Scientist: The surface this binder covers mixes loops, strands and a short helical stretch, with aromatic side chains among charged ones. The target is a pyridoxamine 5'-phosphate oxidase N-terminal domain-containing protein from candidate-phyla bacteria, and the design is an 89-residue minibinder.

The target sequence is MNQQILDFIKNERVGVLAVEMLDGSPHAATVHIANTENPLQFFFETYKDYRKSESLFGRDKSRASLVVGCNEQNRQTVQLDGEVRLLKNDEEKKLFEEVYLGKFPEKLEKSKDPKVVFFTFIPNWWRFTGWMKPEGKVVISSEDKQ

The starting design is MVEKLSEDDNYIRFRYDVEVDGKVVAIVELEFDKKAEKFRVLSFEALDGKKYTVMVIGKAVIIRDEDGNTHRLVEFEGELYELKDIDGI

Computed backbone of the complex, before any changes:
């Protein structure tokens, strides 16, 4: 993924995450997003009794899709397909703390709430659509050779 | 309202009180098979004379009444969570 696209994602605070429920239906919600770049991996928190927890608790991993960006000024967006799951171990929890709480330090107290659970989205496919100089309108995906 | 009734090496049994507007309208007893990771309904008693649909999907149970009220449950690490109809930022 090109650094301009990575910088766009890094600067976005909110995305739309859709998860596969146990009956196969989609369920989408807005989420605060934070990510690593190499590898590209997203981190989140939610309440244990929120509806998306069906997918987080009901499977070891669930199919999901994330959309980052619908800024009318920039008209840039990234679509990502992949999987969500709970954090596996202390190493991932440290990474969550560095990445998610580094981006959202105001969420430190919420992250201590025992009703809050942490999870990750790992993309296996992505597509950027937007305007880049000097090319103009571009579509770039993970399936491209570049 | 969720209550764990019993647990052995293979099964966990729960009672769930279905509530609408703060009133218990049905009582459900559930058995979670730890190996299969799925529920079975042991009993269902409607207290309001209404019809209910109970759907079991692995670790989840969905209860819907004829009025469209939906109750969602999921097992995780030996506990049963009643999920809200909300989700968001």
């Amino acid at each position: 993924m090109n650094q301009q696209i990575l910088d766009f994602i890094k600067n976005e605070r909110v995305g739309v995450l859709a998860v596969e429920m146990l009956d196969g239906s989609p369920h989408a919600a807005t989420v605060h997003i934070a990510n690593t770049e190499n590898p590209l991996q997203f981190f989140f928190e939610t309440y244990k009794d929120y509806r998306k927890s069906e997918s987080l608790f009901g499977r070891d991993k669930s199919r999901a899709s994330l959309v980052v960006g619908c800024n009318e000024q920039n008209r840039q967006t990234v679509q990502l397909d992949g999987e969500v799951r709970l954090l596996k171990n202390d190493e991932e929890k440290k990474l969550f703390e560095e990445v998610y709480l580094g981006k959202f330090p105001e969420k430190l107290e919420k992250s201590k709430d025992p009703k809050v659970v942490f999870f990750t989205f790992i993309p296996n496919w992505w597509r950027f659509t937007g305007w880049m100089k000097p090319e103009g309108k571009v579509v770039i995906s993970s399936e491209d050779k570049q | 309202m969720v209550e764990k009734l019993s647990e052995d090496d293979n099964y966990i049994r729960f009672r769930y009180d279905v509530e609408v507007d703060g009133k218990v309208v049905a009582i459900v007893e559930l058995e979670f098979d730890k190996k299969a990771e799925k529920f079975r309904v042991l009993s269902f008693e409607a207290l309001d004379g209404k019809k209910y649909t109970v759907m079991v999907i692995g670790k989840a149970v969905i209860i819907r009444d004829e009025d469209g009220n939906t109750h969602r449950l999921v097992e995780f690490e030996g506990e049963l969570y009643e999920l809200k109809d909300i989700d968001g930022i």

Where do they meet?

Colleague: The structures and binding effects are all computed, not measured, and may be mistaken. Binder strand residues Val74, Phe76 and Tyr81 gather around the target's Phe57, while binder Ile57 and Ala60 rest on target Leu22. The binder's C-terminal tail follows the target from Asp49 to Lys52 and ends beside its Thr30.

Scientist: Is binding diminished when the binder carries Phe76Trp and Ile89Asp?

Colleague: Yes, predicted binding is greatly diminished. Binder Phe76 normally lies against target Phe57 and Leu86, and the terminal Ile89 against target Val14, Thr30, Val31 and His32. The variant has no reliable placement. A bulkier ring could crowd the first patch, or a carboxylate could suit the second poorly.

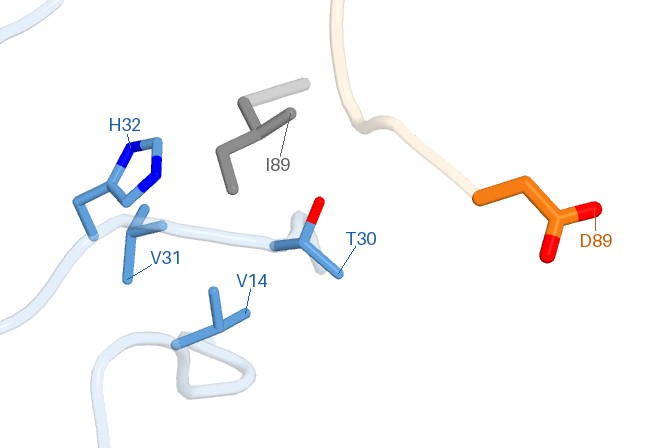
Ile89Asp near target Val14, Thr30, Val31 and His32, with the variant overlaid on the earlier pose, the old side chain gray, the new one orange and target residues blue. The close-ups each come from a single predicted structure, whose polar contacts are dashed; the text counts only contacts that most of the models share.

Scientist: How do Tyr81Asn and Leu83Thr change affinity?

Colleague: They probably lower it. The binder's strand residue Tyr81 leans on target Lys48 and Phe57, which asparagine only grazes. In the tail, Thr83 keeps leucine's contacts with target Asp49 and Glu54, but Ile89 loses its backbone hydrogen bond to target Thr30. The smaller, polar side chains may bury less surface.

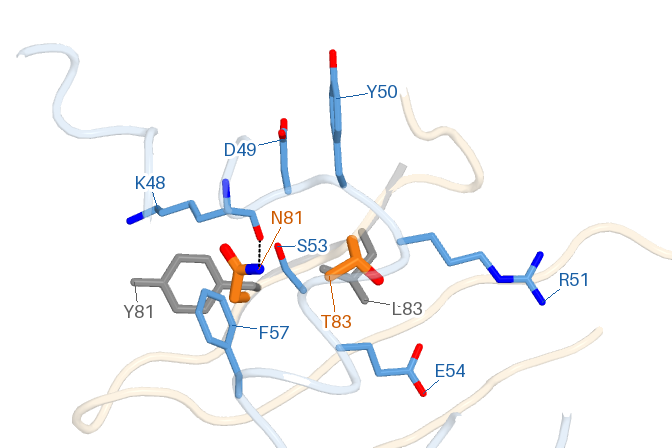
Leu83Thr and Tyr81Asn with target residues including Lys48, Asp49, Glu54 and Phe57.

Scientist: Do Tyr81His and Leu83Val impair binding?

Colleague: Yes, modelled binding is impaired. Binder His81 loses target Phe57 and hardly reaches Lys48, while Val83 trades target Asp49 for Arg51. Binder Arg72 gains a salt bridge to target Glu54, but Lys59 lets go of target Phe57 and Gly58. Shrinking this pair again seems costly, though neither swap is tested alone.

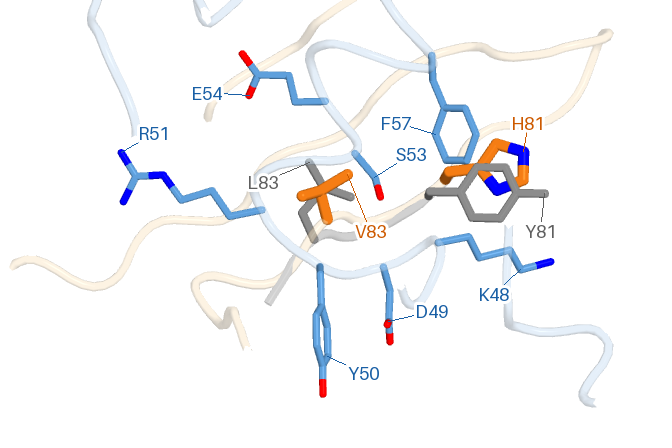
Leu83Val and Tyr81His with target residues including Lys48, Arg51, Glu54 and Phe57.

Scientist: True or false: Ile86Glu would outperform the starting design.

Colleague: True, it is predicted to, and it becomes the best design so far. This tail position keeps its backbone hydrogen bond with target Arg51 and gives up its packing against target Tyr50, so the contacts don't explain the gain. An acid may simply suit the positive neighborhood of the target's Arg51 and Lys52.

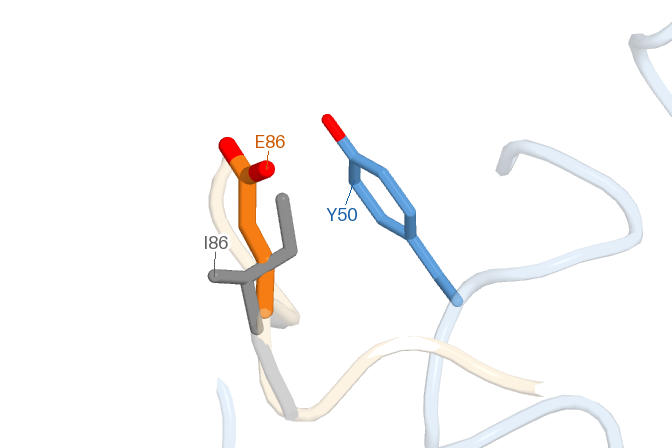
Ile86Glu beside target Tyr50.

Scientist: What is your verdict on adding Lys59Ser and Phe76Lys: help, hindrance or neither?

Colleague: A large predicted hindrance. The binder's loop residue Lys59 hydrogen-bonds to the backbone of target Phe57 and touches Gly58, while binder Phe76 covers a hydrophobic patch. After the swaps, no dependable arrangement emerges. Serine may be too short, and lysine's charge may be costly to bury.

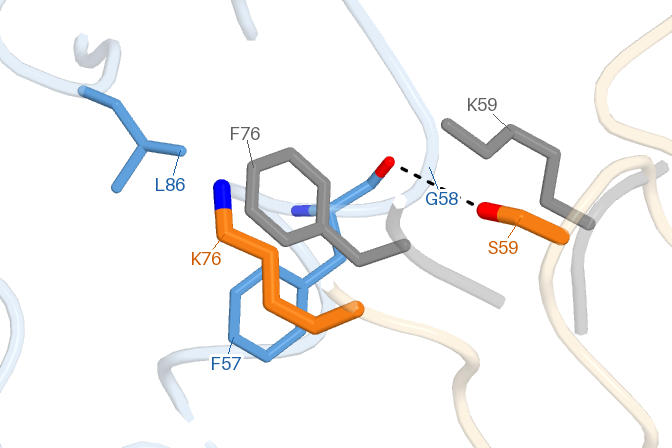
Lys59Ser and Phe76Lys with target Phe57, Gly58 and Leu86.

Scientist: Is binding diminished in the variant with Ala60Gly and Gly88Asp?

Colleague: No, it is predicted to be enhanced, and both swaps carry forward. Binder strand position 60 only brushes target Leu22 either way, and glycine drops a faint contact with target Glu54. In the tail, Gly88 makes only glancing contacts, whereas Asp88 rests on target Tyr50 and hydrogen-bonds to it. That bond plausibly helps, but either swap could be responsible.

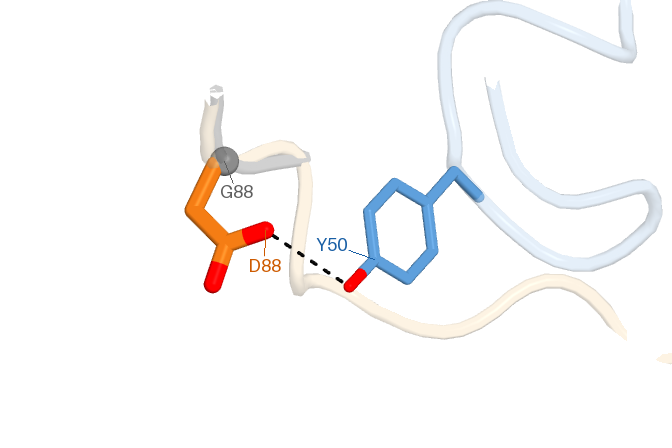
Gly88Asp beside target Tyr50.

Scientist: How does Glu86Gln change affinity?

Colleague: It probably leaves it unchanged, so Glu86 stays. In the current design, binder Glu86 only skims target Tyr50 and Arg51. Glutamine packs against and hydrogen-bonds to the former and makes a backbone bond with the latter, while binder Asp88 loses its packing on that tyrosine. The gains and losses may cancel.

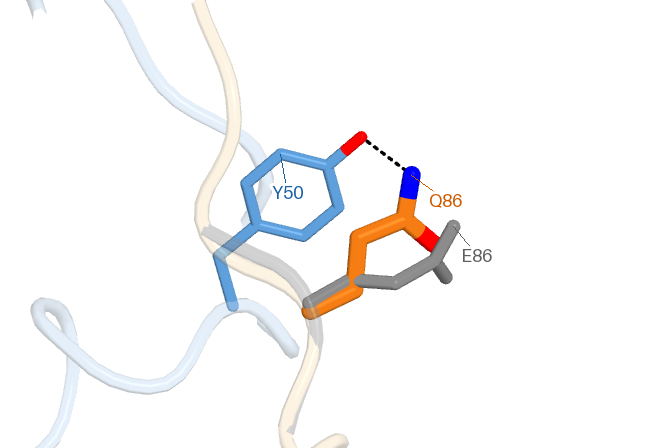
Glu86Gln beside target Tyr50.

Scientist: Do Arg72Gln and Phe76Val impair binding?

Colleague: Yes, severely, according to the prediction. Both sit on one binder strand, where Arg72 forms a salt bridge with target Glu54 despite lying near target Arg51. Glutamine removes that charge, and valine offers less surface to target Phe57 and Leu86. Either could matter, but the variant's position is too uncertain to read new contacts.

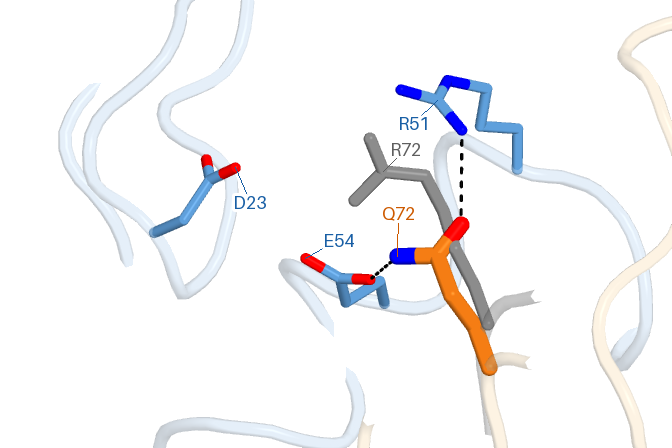
Arg72Gln with target Asp23, Arg51 and Glu54.

Scientist: True or false: Arg72Leu with Lys84Met would outperform the best design so far.

Colleague: False, it is expected to underperform by a wide margin. Binder Leu72 meets target Arg51 without charge repulsion, and Met84 in the tail adds a backbone bond to it. However, the old salt bridges to target Glu54 and Asp49 disappear, and binder Asp87 loses hydrogen bonds to target His27 and Lys52. Those losses apparently outweigh even a new bridge from binder Asp85 to target Arg51.

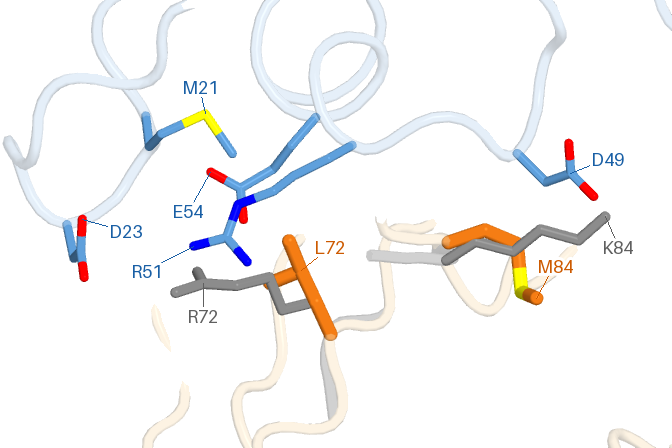
Lys84Met and Arg72Leu with target Met21, Asp23, Asp49, Arg51 and Glu54.

Scientist: Are Glu75Val and Asp87Glu a help, a hindrance or neither?

Colleague: A help to predicted binding, and both are kept. Binder strand position 75 only grazes target Phe57 before and after. Binder Asp87 sits against target His27, Ala29, Arg51 and Lys52, whereas Glu87 just bonds through its backbone to target Tyr50. Elsewhere, binder Arg72 gains contact with target Met21 and a salt bridge to Asp23, and binder Lys84 gains a backbone bond with target Arg51. Binder Lys59, Asp88 and Ile89 lose some contact. The benefit may come from the interface resettling, and neither swap can take sole credit.

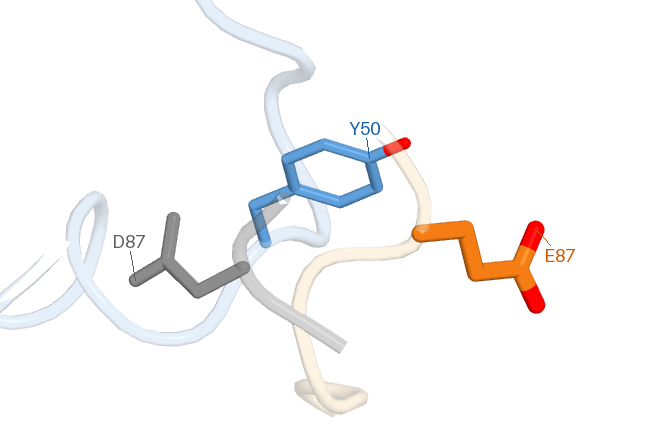
Asp87Glu beside target Tyr50, with the old binder overlaid on the new pose.

Scientist: Is binding diminished with Phe76Tyr?

Colleague: No, it is computed to be about the same, and Phe76 stays. Both rings lie against target Phe57 and Leu86, suggesting that this patch accepts an added hydroxyl without rewarding it.

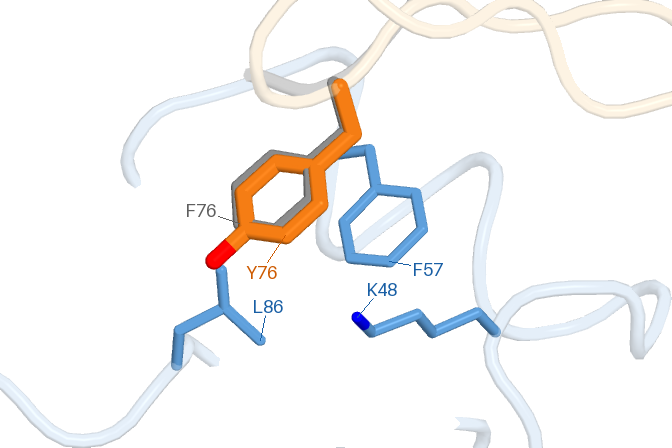
Phe76Tyr with target Lys48, Phe57 and Leu86.

Scientist: What does Met55Arg do to affinity?

Colleague: Probably nothing much, and it isn't kept. Met55 sits on a binder strand without consistent target contact, and arginine only just reaches target Asp23. Such a marginal meeting of opposite charges seems to add little.

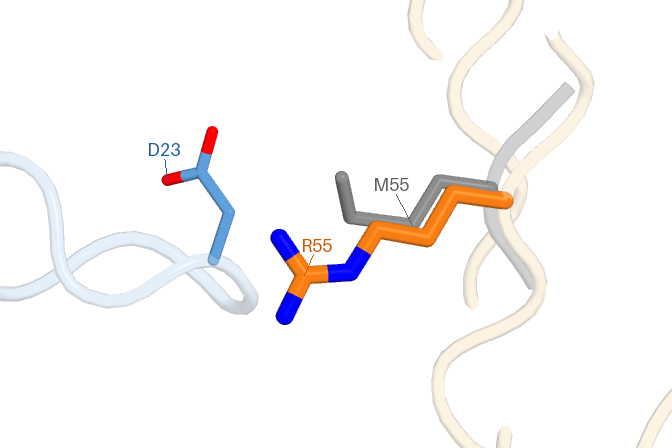
Met55Arg near target Asp23.

Scientist: Do Val74Leu and Phe76Arg impair binding?

Colleague: Yes, predicted binding is badly impaired. Binder Leu74 keeps target Phe57 and adds Glu54. Arg76, however, loses target Leu86 and brings its positive charge close to target Lys48, while binder Tyr81 comes off target Phe57. Repulsion and a disrupted aromatic cluster are likely explanations, although leucine could contribute.

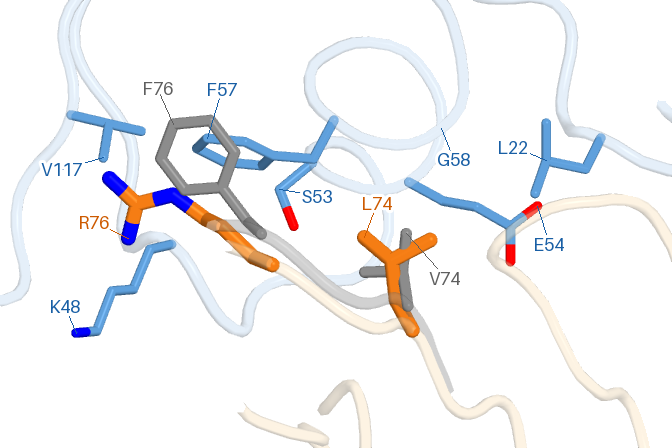
Val74Leu and Phe76Arg with target residues including Lys48, Glu54 and Phe57.

Scientist: True or false: Gly60Ala with Phe76Tyr would outperform the best design so far.

Colleague: False, it is modelled to underperform. Binder Tyr76 retains the ring's contacts, and Ala60 again brushes target Glu54. Despite gains at binder Lys59 and Leu83, binder Ile62 loses target Asp23, and Arg72 loses target Met21 and Asp23. Since tyrosine alone is neutral, suspicion falls on alanine.

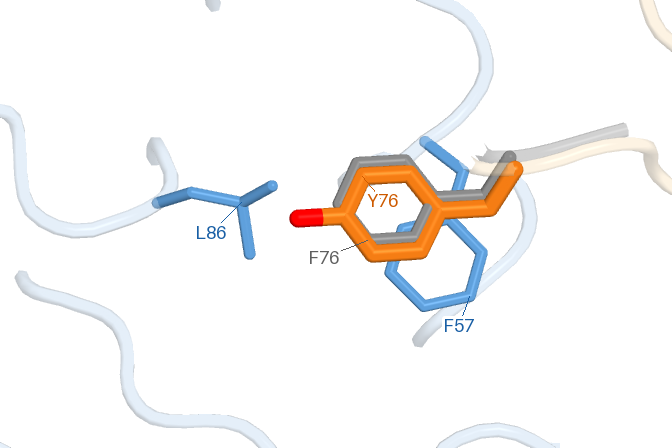
Phe76Tyr beside target Phe57 and Leu86.

Scientist: And your verdict on Val28Ile with Gly60Ala?

Colleague: A large hindrance, as computed. Binder strand position 28 has no lasting target contact with either side chain. With Ala60, the same contacts to target Met21 and Asp23 vanish again, so its methyl group may hinder this fit. The contacts don't explain why the drop is larger here.

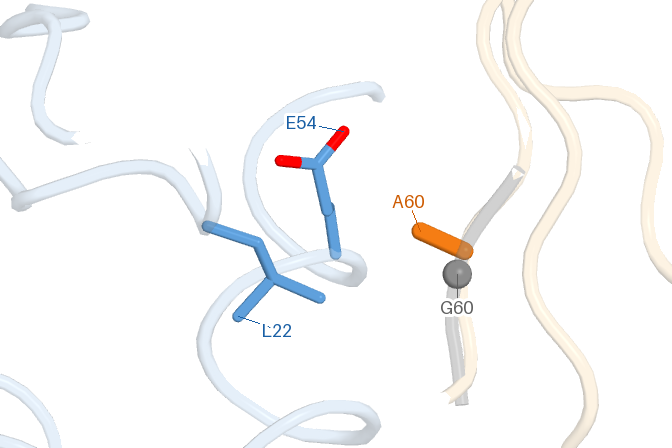
Gly60Ala with target Leu22 and Glu54.

Scientist: Is binding diminished with Leu83Arg and Lys84Arg?

Colleague: Yes, it is expected to fall sharply. Binder Leu83 nestles against target Asp49 and Glu54, while Lys84 makes a salt bridge to target Asp49 and backbone bonds to Asp49 and Arg51. The variant yields no trustworthy bound structure. Two arginines may be too bulky here, even with acids nearby.

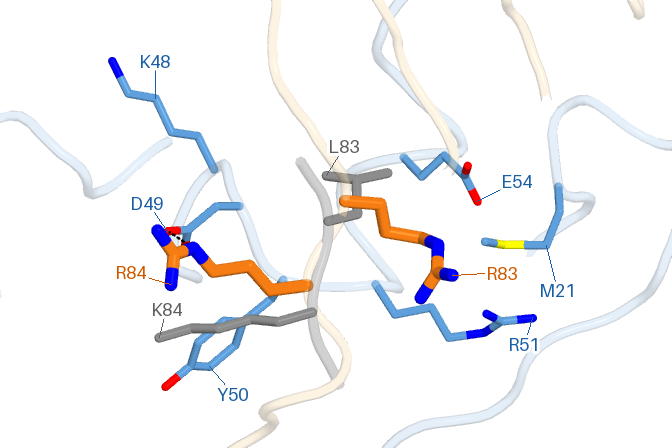
Leu83Arg and Lys84Arg with target residues including Asp49, Tyr50, Arg51 and Glu54.

Scientist: How do Phe76Tyr and Glu86Asp change affinity?

Colleague: They probably leave it unchanged, and neither is adopted. Tyrosine again preserves the ring's contacts. By now, binder Glu86 hydrogen-bonds to target His27 and forms a salt bridge with Lys52, much as binder Asp87 does in the starting design. The shorter Asp86 misses the histidine but keeps the bridge, and binder Ile89 regains target Val14, which may compensate.

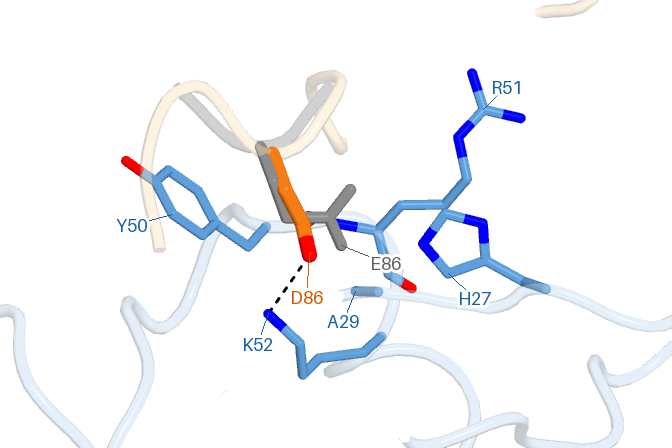
Glu86Asp with target His27, Ala29, Tyr50, Arg51 and Lys52.

Scientist: Do Ile62Arg and Lys84Pro impair binding?

Colleague: Yes, the predicted loss is large. The binder's strand residue Ile62 normally touches target Asp23, and Lys84 pairs with the target's backbone. No convincing placement remains after the swaps. Proline lacks both lysine's charge and a backbone amide hydrogen, so it could unfasten the tail, though Arg62 may also interfere.

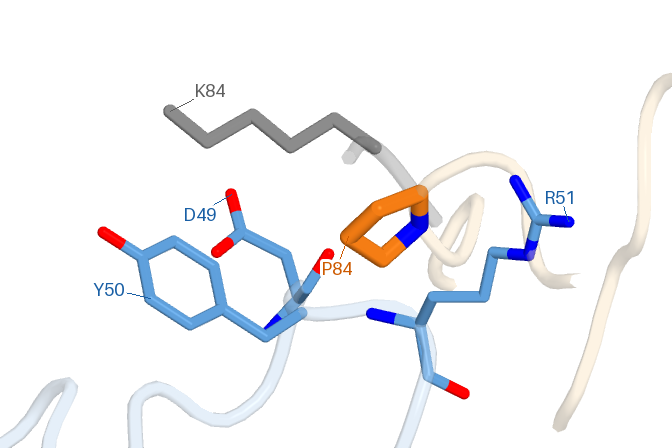
Lys84Pro with target Asp49, Tyr50 and Arg51, with the variant overlaid on the earlier pose.

Scientist: Which design comes out best overall?

Colleague: The one carrying Ala60Gly, Glu75Val, Ile86Glu, Asp87Glu and Gly88Asp. It is predicted to bind far better than the start, with a confidently modelled interface.

Its sequence is MVEKLSEDDNYIRFRYDVEVDGKVVAIVELEFDKKAEKFRVLSFEALDGKKYTVMVIGKGVIIRDEDGNTHRLVVFEGELYELKDEEDI

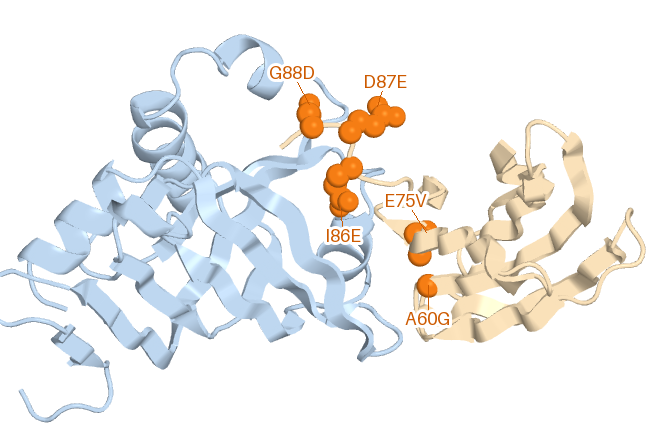
The final complex, with the target pale blue, the binder pale orange and side chains that differ from the start as orange spheres.

Scientist: So what does this target want from a binder?

Colleague: The predictions favor phenylalanine or tyrosine at binder position 76, against target Phe57 and Leu86, supported by binder Val74, Tyr81 and Leu83. They favor binder Arg72 bridging target Asp23 and Glu54, with glycine at binder position 60. In the tail, they favor Lys84 for its charge and backbone pairing with target Asp49, followed by an acidic stretch along target Tyr50, Arg51 and Lys52. Binder position 86 seems to want a polar side chain: glutamate serves, and glutamine and aspartate each tie with it in the settings tried.

The predictions discourage charged or small residues at binder position 76, shrinking 81 and 83 together, removing the charge at 72, restoring alanine at 60, and putting proline at 84 or arginines at both 83 and 84. Tryptophan at 76 with aspartate at 89 also fares poorly. These warnings all come from paired swaps, so the blame on any single residue remains an inference.